The target is an HDOD domain-containing protein from Gammaproteobacteria.

Target sequence: QVLALQLFREVCAPEPDFVRIESIITQDVALSYKLLRFVNTQITTLEVEISSFRQALIYLGQDKLKQFVSLVVASYISSNKPR

Starting antibody Fv, numbered sequentially along each chain: VH: QVQLVQSGAEVKKPGASVKVSCKASGYDFDYYAISWVRQAPGQGLEWMGVIIDKNNTSYAQKLQGRVTMTTDTSTSTAYMELRSLRSDDTAVYYCARWNNSKMGVWGQGTTVTVSS VL: DIQMTQSPSSLSASVGDRVTITCRASEDIGDYLSWYQQKPGKAPKLLIYAADNLQTGVPSRFSGSGSGTDFTLTISSLQPEDFATYYCQQLYKGSTFGQGTKLEIK

All structures and binding outcomes described here are computed predictions, untested by experiment.

The first mutant, heavy N56D, replaces a CDR-H2 asparagine that rests against target Val48. The mutation lowers predicted affinity. No reliable pose emerges, so it is only an inference that a negative charge is poorly suited to this nonpolar neighbour.

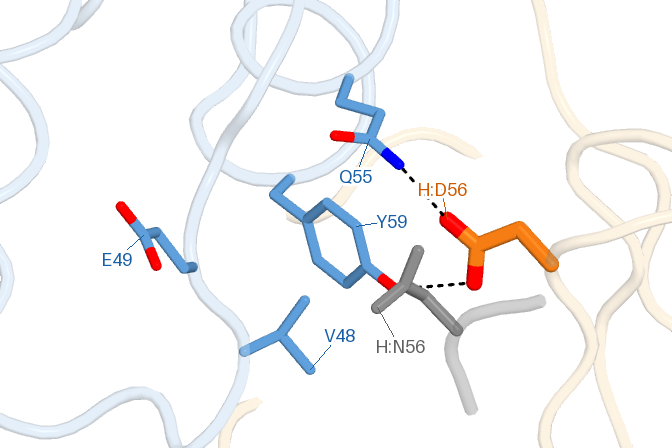
Heavy N56D, with the old side chain in gray, the new in orange, and target Val48, Glu49, Gln55 and Tyr59 in blue. Only one of the repeated predictions is pictured each time, with dashes for its possible hydrogen bonds; the discussion ignores those that don't recur across predictions.

Heavy A33V enlarges a CDR-H1 alanine that grazes target Ile58. It is predicted to render the binder less potent than the working design, still the starting sequence. The complex cannot be placed with confidence; there may be too little room for a branched side chain.

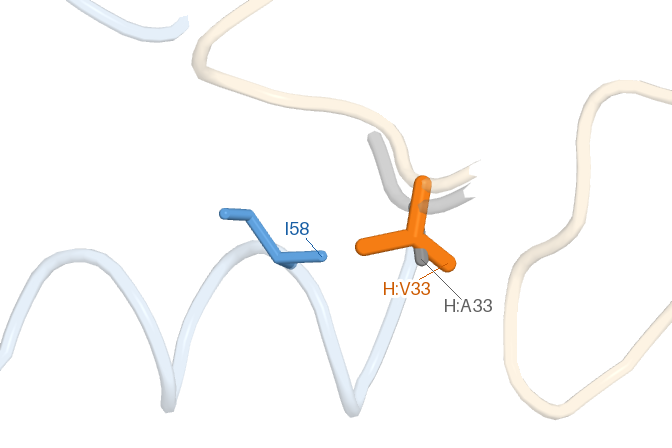
Heavy A33V beside target Ile58.

Heavy S58I alters a CDR-H2 serine in marginal contact with target Leu46. In this mutant, modelled binding is weaker than in the working design. Its geometry is uncertain, but isoleucine's bulk close to the backbone may fit poorly.

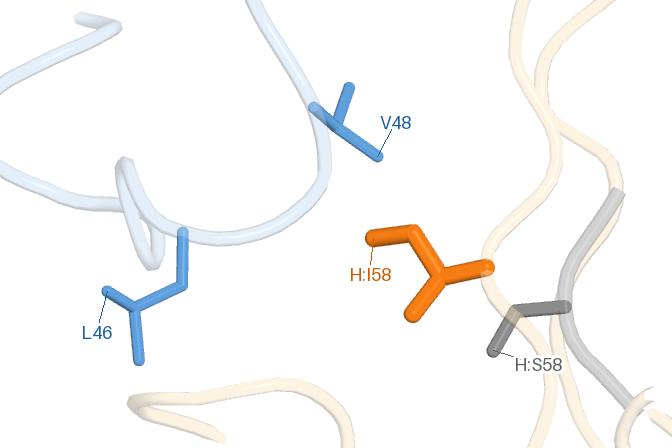
Heavy S58I with target Leu46 and Val48.

Heavy W98V removes a CDR-H3 tryptophan that lies against target Leu46. This form is predicted to perform worse than the working design. It yields no dependable pose, plausibly because valine cannot fill the space left by the indole ring.

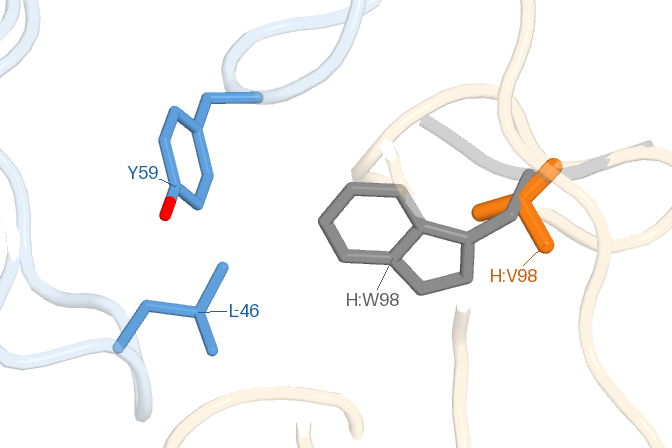
Heavy W98V with target Leu46 and Tyr59.

Light Y32G strips away a CDR-L1 side chain that contacts target Thr44. The mutation does not appreciably alter predicted binding and is not kept. The ring may be dispensable, although the mutant's pose is too uncertain to show why.

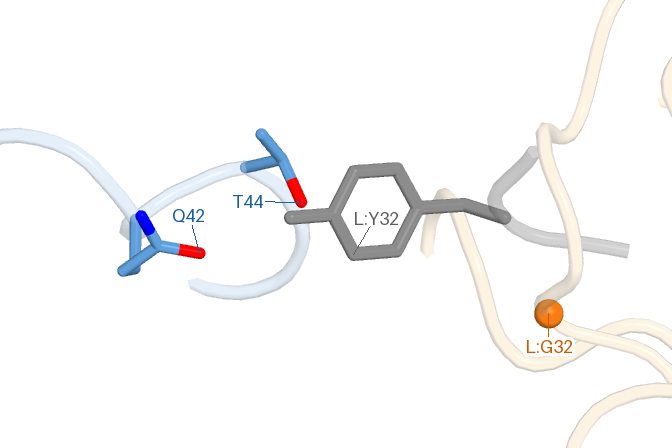
Light Y32G with target Gln42 and Thr44.

Heavy Y31L replaces a CDR-H1 tyrosine that nestles among target Phe18, Val19, Glu22, Arg54 and Leu57 and hydrogen-bonds to Glu22. Set against the working design, its computed binding is indistinguishable, and the tyrosine stays. Leucine retains only the Phe18 contact, and heavy Tyr32, light Tyr32 and light Tyr49 lose their packing. Gains elsewhere, including a salt bridge from light Asp31 to target Lys64, may compensate.

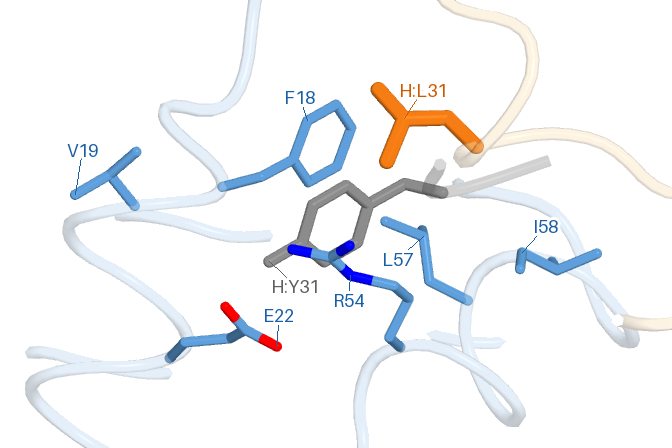
Heavy Y31L with target Phe18, Val19, Glu22, Arg54, Leu57 and Ile58.

Heavy Y32L changes the adjacent tyrosine, which leans on target Phe18. Its modelled effect is to lower affinity. Without a trustworthy pose the reason is tentative, but an aromatic ring may support Phe18, or the antibody loop itself, better than leucine does.

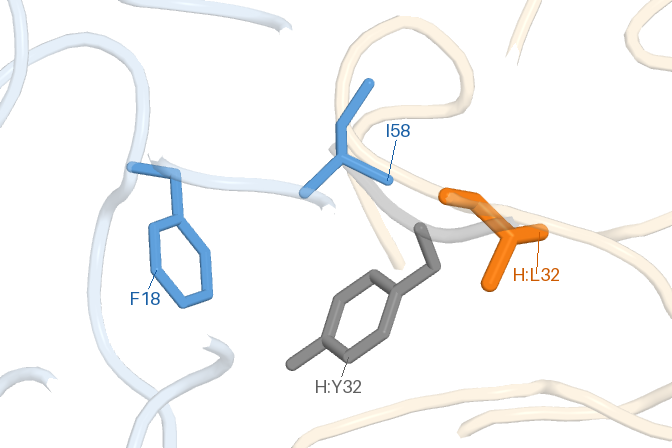
Heavy Y32L laid onto the earlier design's pose, with target Phe18 and Ile58.

Heavy D28Y replaces a CDR-H1 aspartate close to the similarly charged target Asp17. The binder is expected to remain about equally potent, and the mutation is not adopted. Tyrosine meets target Asp17 and Val19, and heavy Asn100 reaches target Leu60, while light Tyr32 leaves target Thr44. Any relief of charge repulsion appears small or offset.

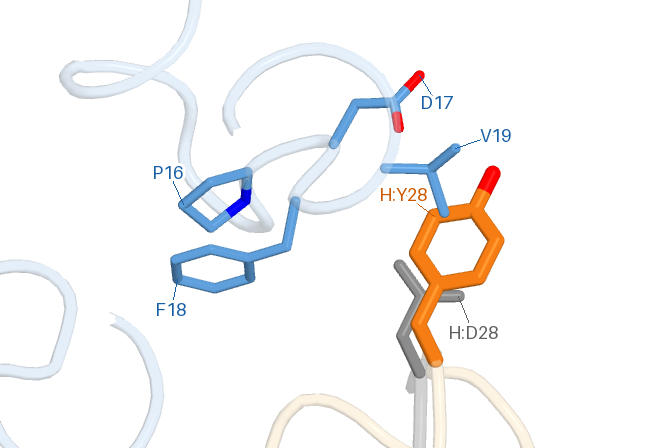
Heavy D28Y with target Pro16, Asp17, Phe18 and Val19.

Light Y49R changes a framework tyrosine that sits against target Asp63. Predicted binding is about as strong as in the working design, which is retained. Arginine keeps the contact and adds a salt bridge to Asp63, but also approaches target Lys66, so attraction and repulsion may cancel.

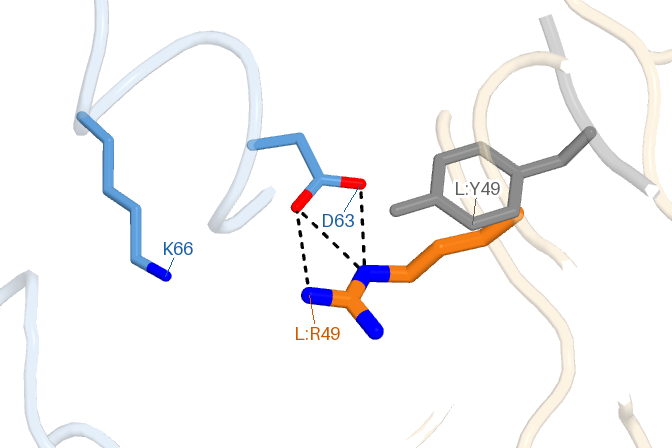
Light Y49R with target Asp63 and Lys66.

Heavy N100D alters a CDR-H3 asparagine that contacts target Tyr59 and shares a backbone-to-backbone hydrogen bond with it. In the prediction, this form performs worse than the working design. No convincing pose is obtained; a carboxylate may be costly to bury here or repelled by target Asp63.

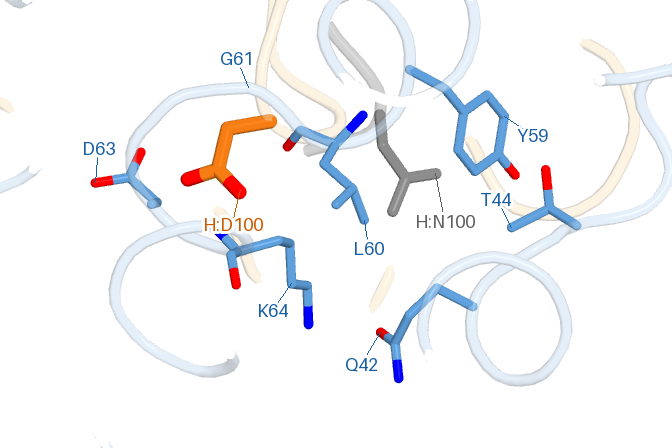
Heavy N100D laid onto the earlier design's pose, with target residues including Tyr59, Leu60, Gly61 and Asp63.

Light G94T adds a side chain to a CDR-L3 glycine that skims target Thr45 and Leu46. It leaves modelled binding essentially unaltered and is set aside. Threonine finds no stable partner on the target. Heavy Asn100 gains contact with target Leu60 as heavy Asn56 loses target Val48, perhaps an even exchange.

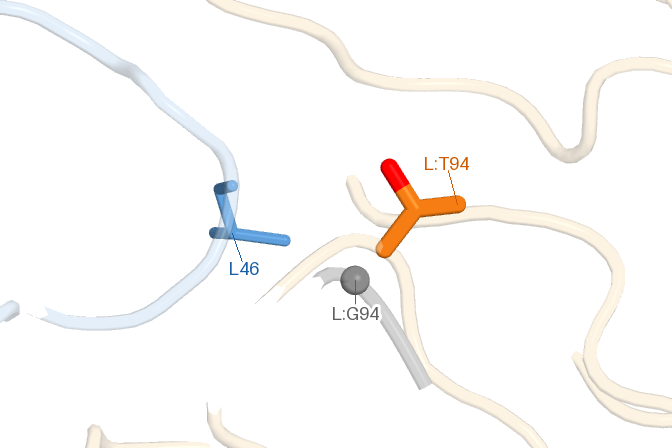
Light G94T beside target Leu46.

Light Y49T puts a small polar residue in place of the tyrosine lying against target Asp63. Compared with the working design, its predicted binding is equivalent, and nothing is carried forward. Threonine hydrogen-bonds to Asp63, while the salt bridge to target Arg54 passes from heavy Asp30 to heavy Asp53. Asp63 seems to accept quite different partners.

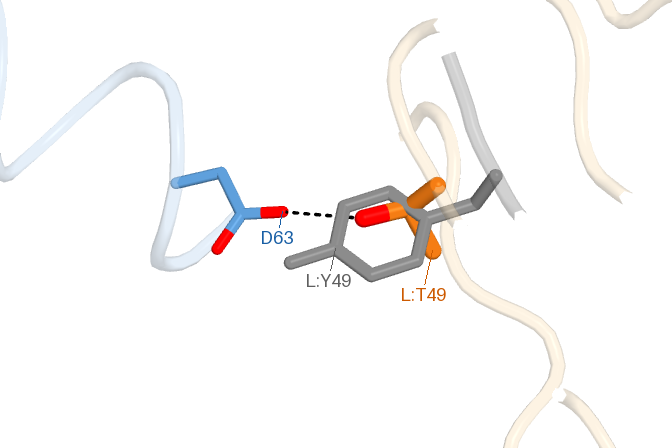
Light Y49T beside target Asp63.

Heavy N56G removes the asparagine side chain that touches target Val48. Computed affinity is about unchanged, and the working design stands. Glycine only brushes target Val48 and Gln55, while heavy Asp53 settles against Gln55. The asparagine therefore probably contributes little, and aspartate's penalty more likely arose from its charge.

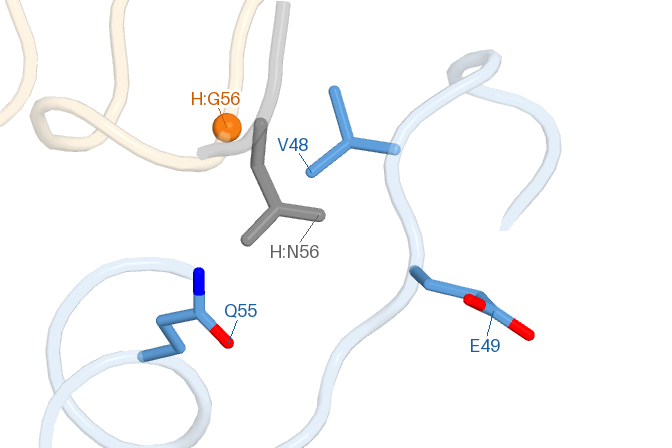
Heavy N56G with target Val48, Glu49 and Gln55.

Heavy Y31P substitutes proline for the tyrosine spanning target Phe18, Val19, Glu22, Arg54 and Leu57. It is predicted to leave the binder similarly potent and is not retained. Proline scarcely reaches Arg54, and the pose shifts: heavy Ala33 meets target Ile58, and heavy Ile52 meets target Gln55 and Tyr59. This repacking may offset the lost contacts, which include the hydrogen bond from heavy Asp53 to Gln55.

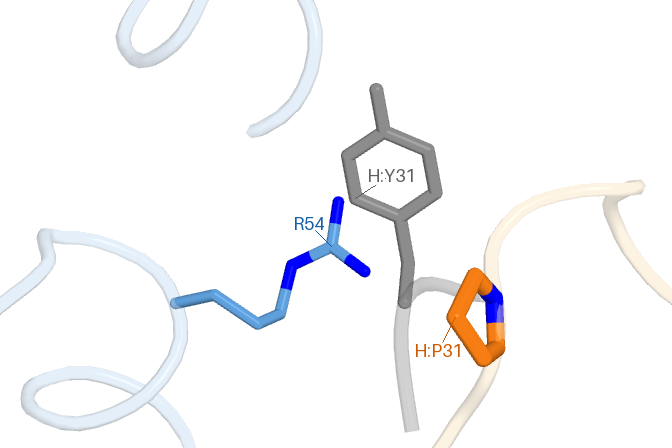
Heavy Y31P near target Arg54, with the old binder laid onto the new pose.

Heavy N56L exchanges the asparagine on target Val48 for a nonpolar residue of similar size. In this mutant, predicted binding is far stronger, and it becomes the working design. Leucine contacts target Leu46, Val48 and Gln55. Heavy Ile52 and Asp53 also close against Gln55, and heavy Asn99 against target Leu60, although heavy Asp30 loses its salt bridge to target Arg54. Burial of nonpolar surface is the likely benefit, one that neither aspartate nor glycine could supply.

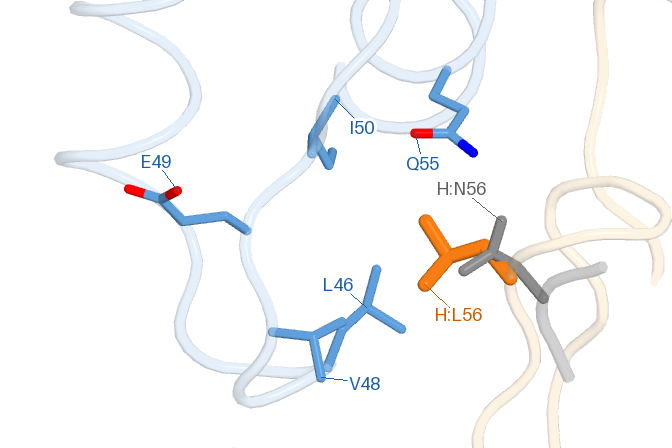
Heavy N56L with target Leu46, Val48, Glu49, Ile50 and Gln55.

On this background, light L91S shortens a CDR-L3 leucine that makes a backbone hydrogen bond with target Thr45. This form is modelled to perform worse than the working design. Serine loses that bond and only grazes target Thr44, and heavy Tyr31, Tyr32 and Asn99 lose packing against target Glu22, Phe18 and Leu60, respectively. Leucine may brace the loops in their binding arrangement.

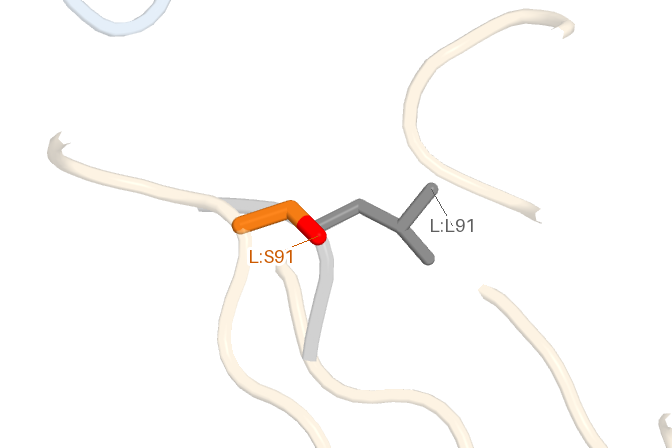
Light L91S, with no target residue near enough to be drawn.

Heavy Y31K introduces a positive charge where tyrosine contacts target Phe18, Val19, Glu22, Arg54 and Leu57. Set against the working design, its computed binding is inferior. Lysine makes only glancing contact with target Ile58 and forms no salt bridge to Glu22. Heavy Tyr32 also leaves Phe18, and heavy Lys102 loses its salt bridge to target Asp63. A partly nonpolar patch containing Arg54 may tolerate uncharged replacements better than a cation, though leucine and proline were tested before N56L.

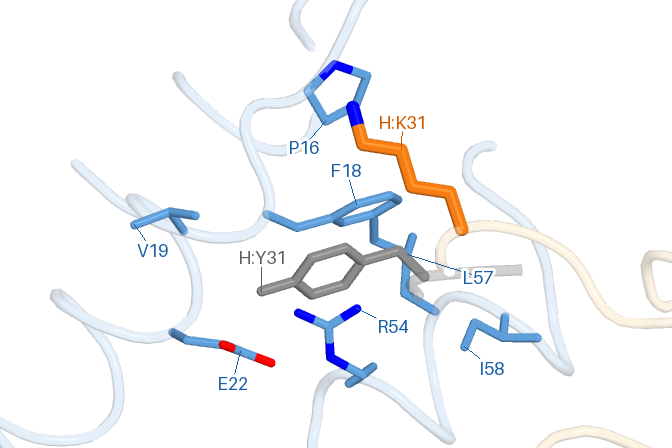
Heavy Y31K with target residues including Phe18, Glu22, Arg54 and Ile58.

Heavy S58K lengthens a serine that, in the working design, rests on target Leu46. The mutation boosts predicted binding and is kept. Lysine preserves the Leu46 contact and forms a salt bridge with target Glu47. Its flexible chain can apparently lie along the leucine while delivering a charge, which isoleucine, tested on the starting sequence, cannot offer.

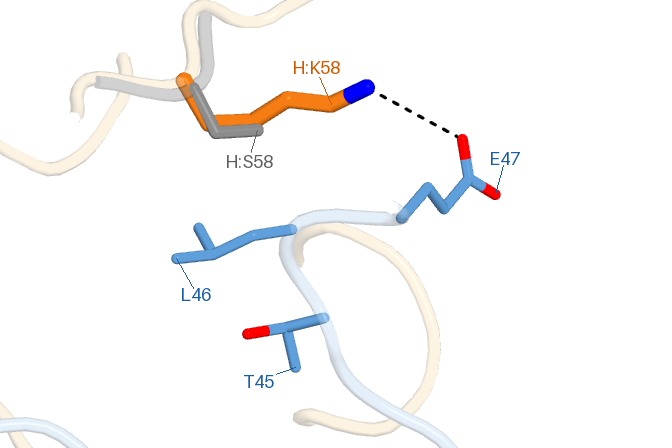
Heavy S58K with target Thr45, Leu46 and Glu47.

The best design overall is heavy N56L/S58K, with the light chain unchanged. It is predicted to bind far better than the starting antibody, and its interface is modelled with moderate confidence.

Final sequence: VH: QVQLVQSGAEVKKPGASVKVSCKASGYDFDYYAISWVRQAPGQGLEWMGVIIDKNLTKYAQKLQGRVTMTTDTSTSTAYMELRSLRSDDTAVYYCARWNNSKMGVWGQGTTVTVSS VL: DIQMTQSPSSLSASVGDRVTITCRASEDIGDYLSWYQQKPGKAPKLLIYAADNLQTGVPSRFSGSGSGTDFTLTISSLQPEDFATYYCQQLYKGSTFGQGTKLEIK

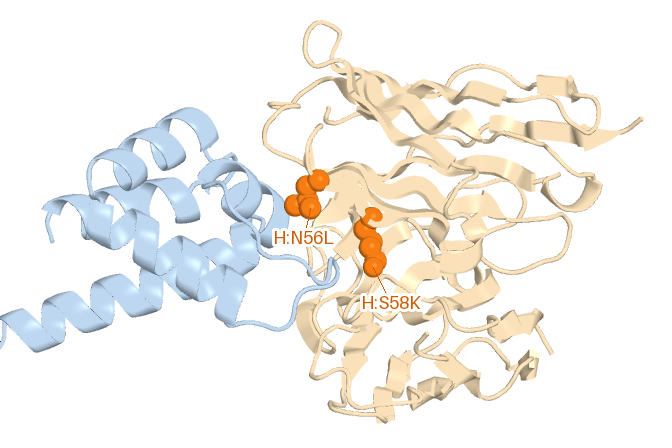
The final complex, with the target in pale blue, the binder in pale orange and the heavy N56L/S58K side chains as orange spheres.

Against this target, the predictions chiefly favor a CDR-H2 that complements the loop around target Leu46 and the helix bearing Gln55. This means a nonpolar side chain at heavy 56, leucine among those tried, alongside heavy Ile52, and a long, positive one at heavy 58 to reach target Glu47. They also favor keeping aromatic heavy Tyr32 and Trp98, small heavy Ala33, neutral heavy Asn100 against target Tyr59, and light Leu91, although uncertain poses leave most of the reasons tentative. Heavy Lys102 supplies a countercharge to target Asp63 but was never varied.

Heavy 31 accepts leucine or proline despite tyrosine's extensive contacts, and the mutations tried at heavy 28 and light 32, 49 and 94 make little predicted difference. The predictions disfavor negative charge at heavy 56 or 100, lysine at heavy 31, serine at light 91, branching near the backbone at heavy 33 or 58, and aliphatic replacements for the rings at heavy 32 and 98.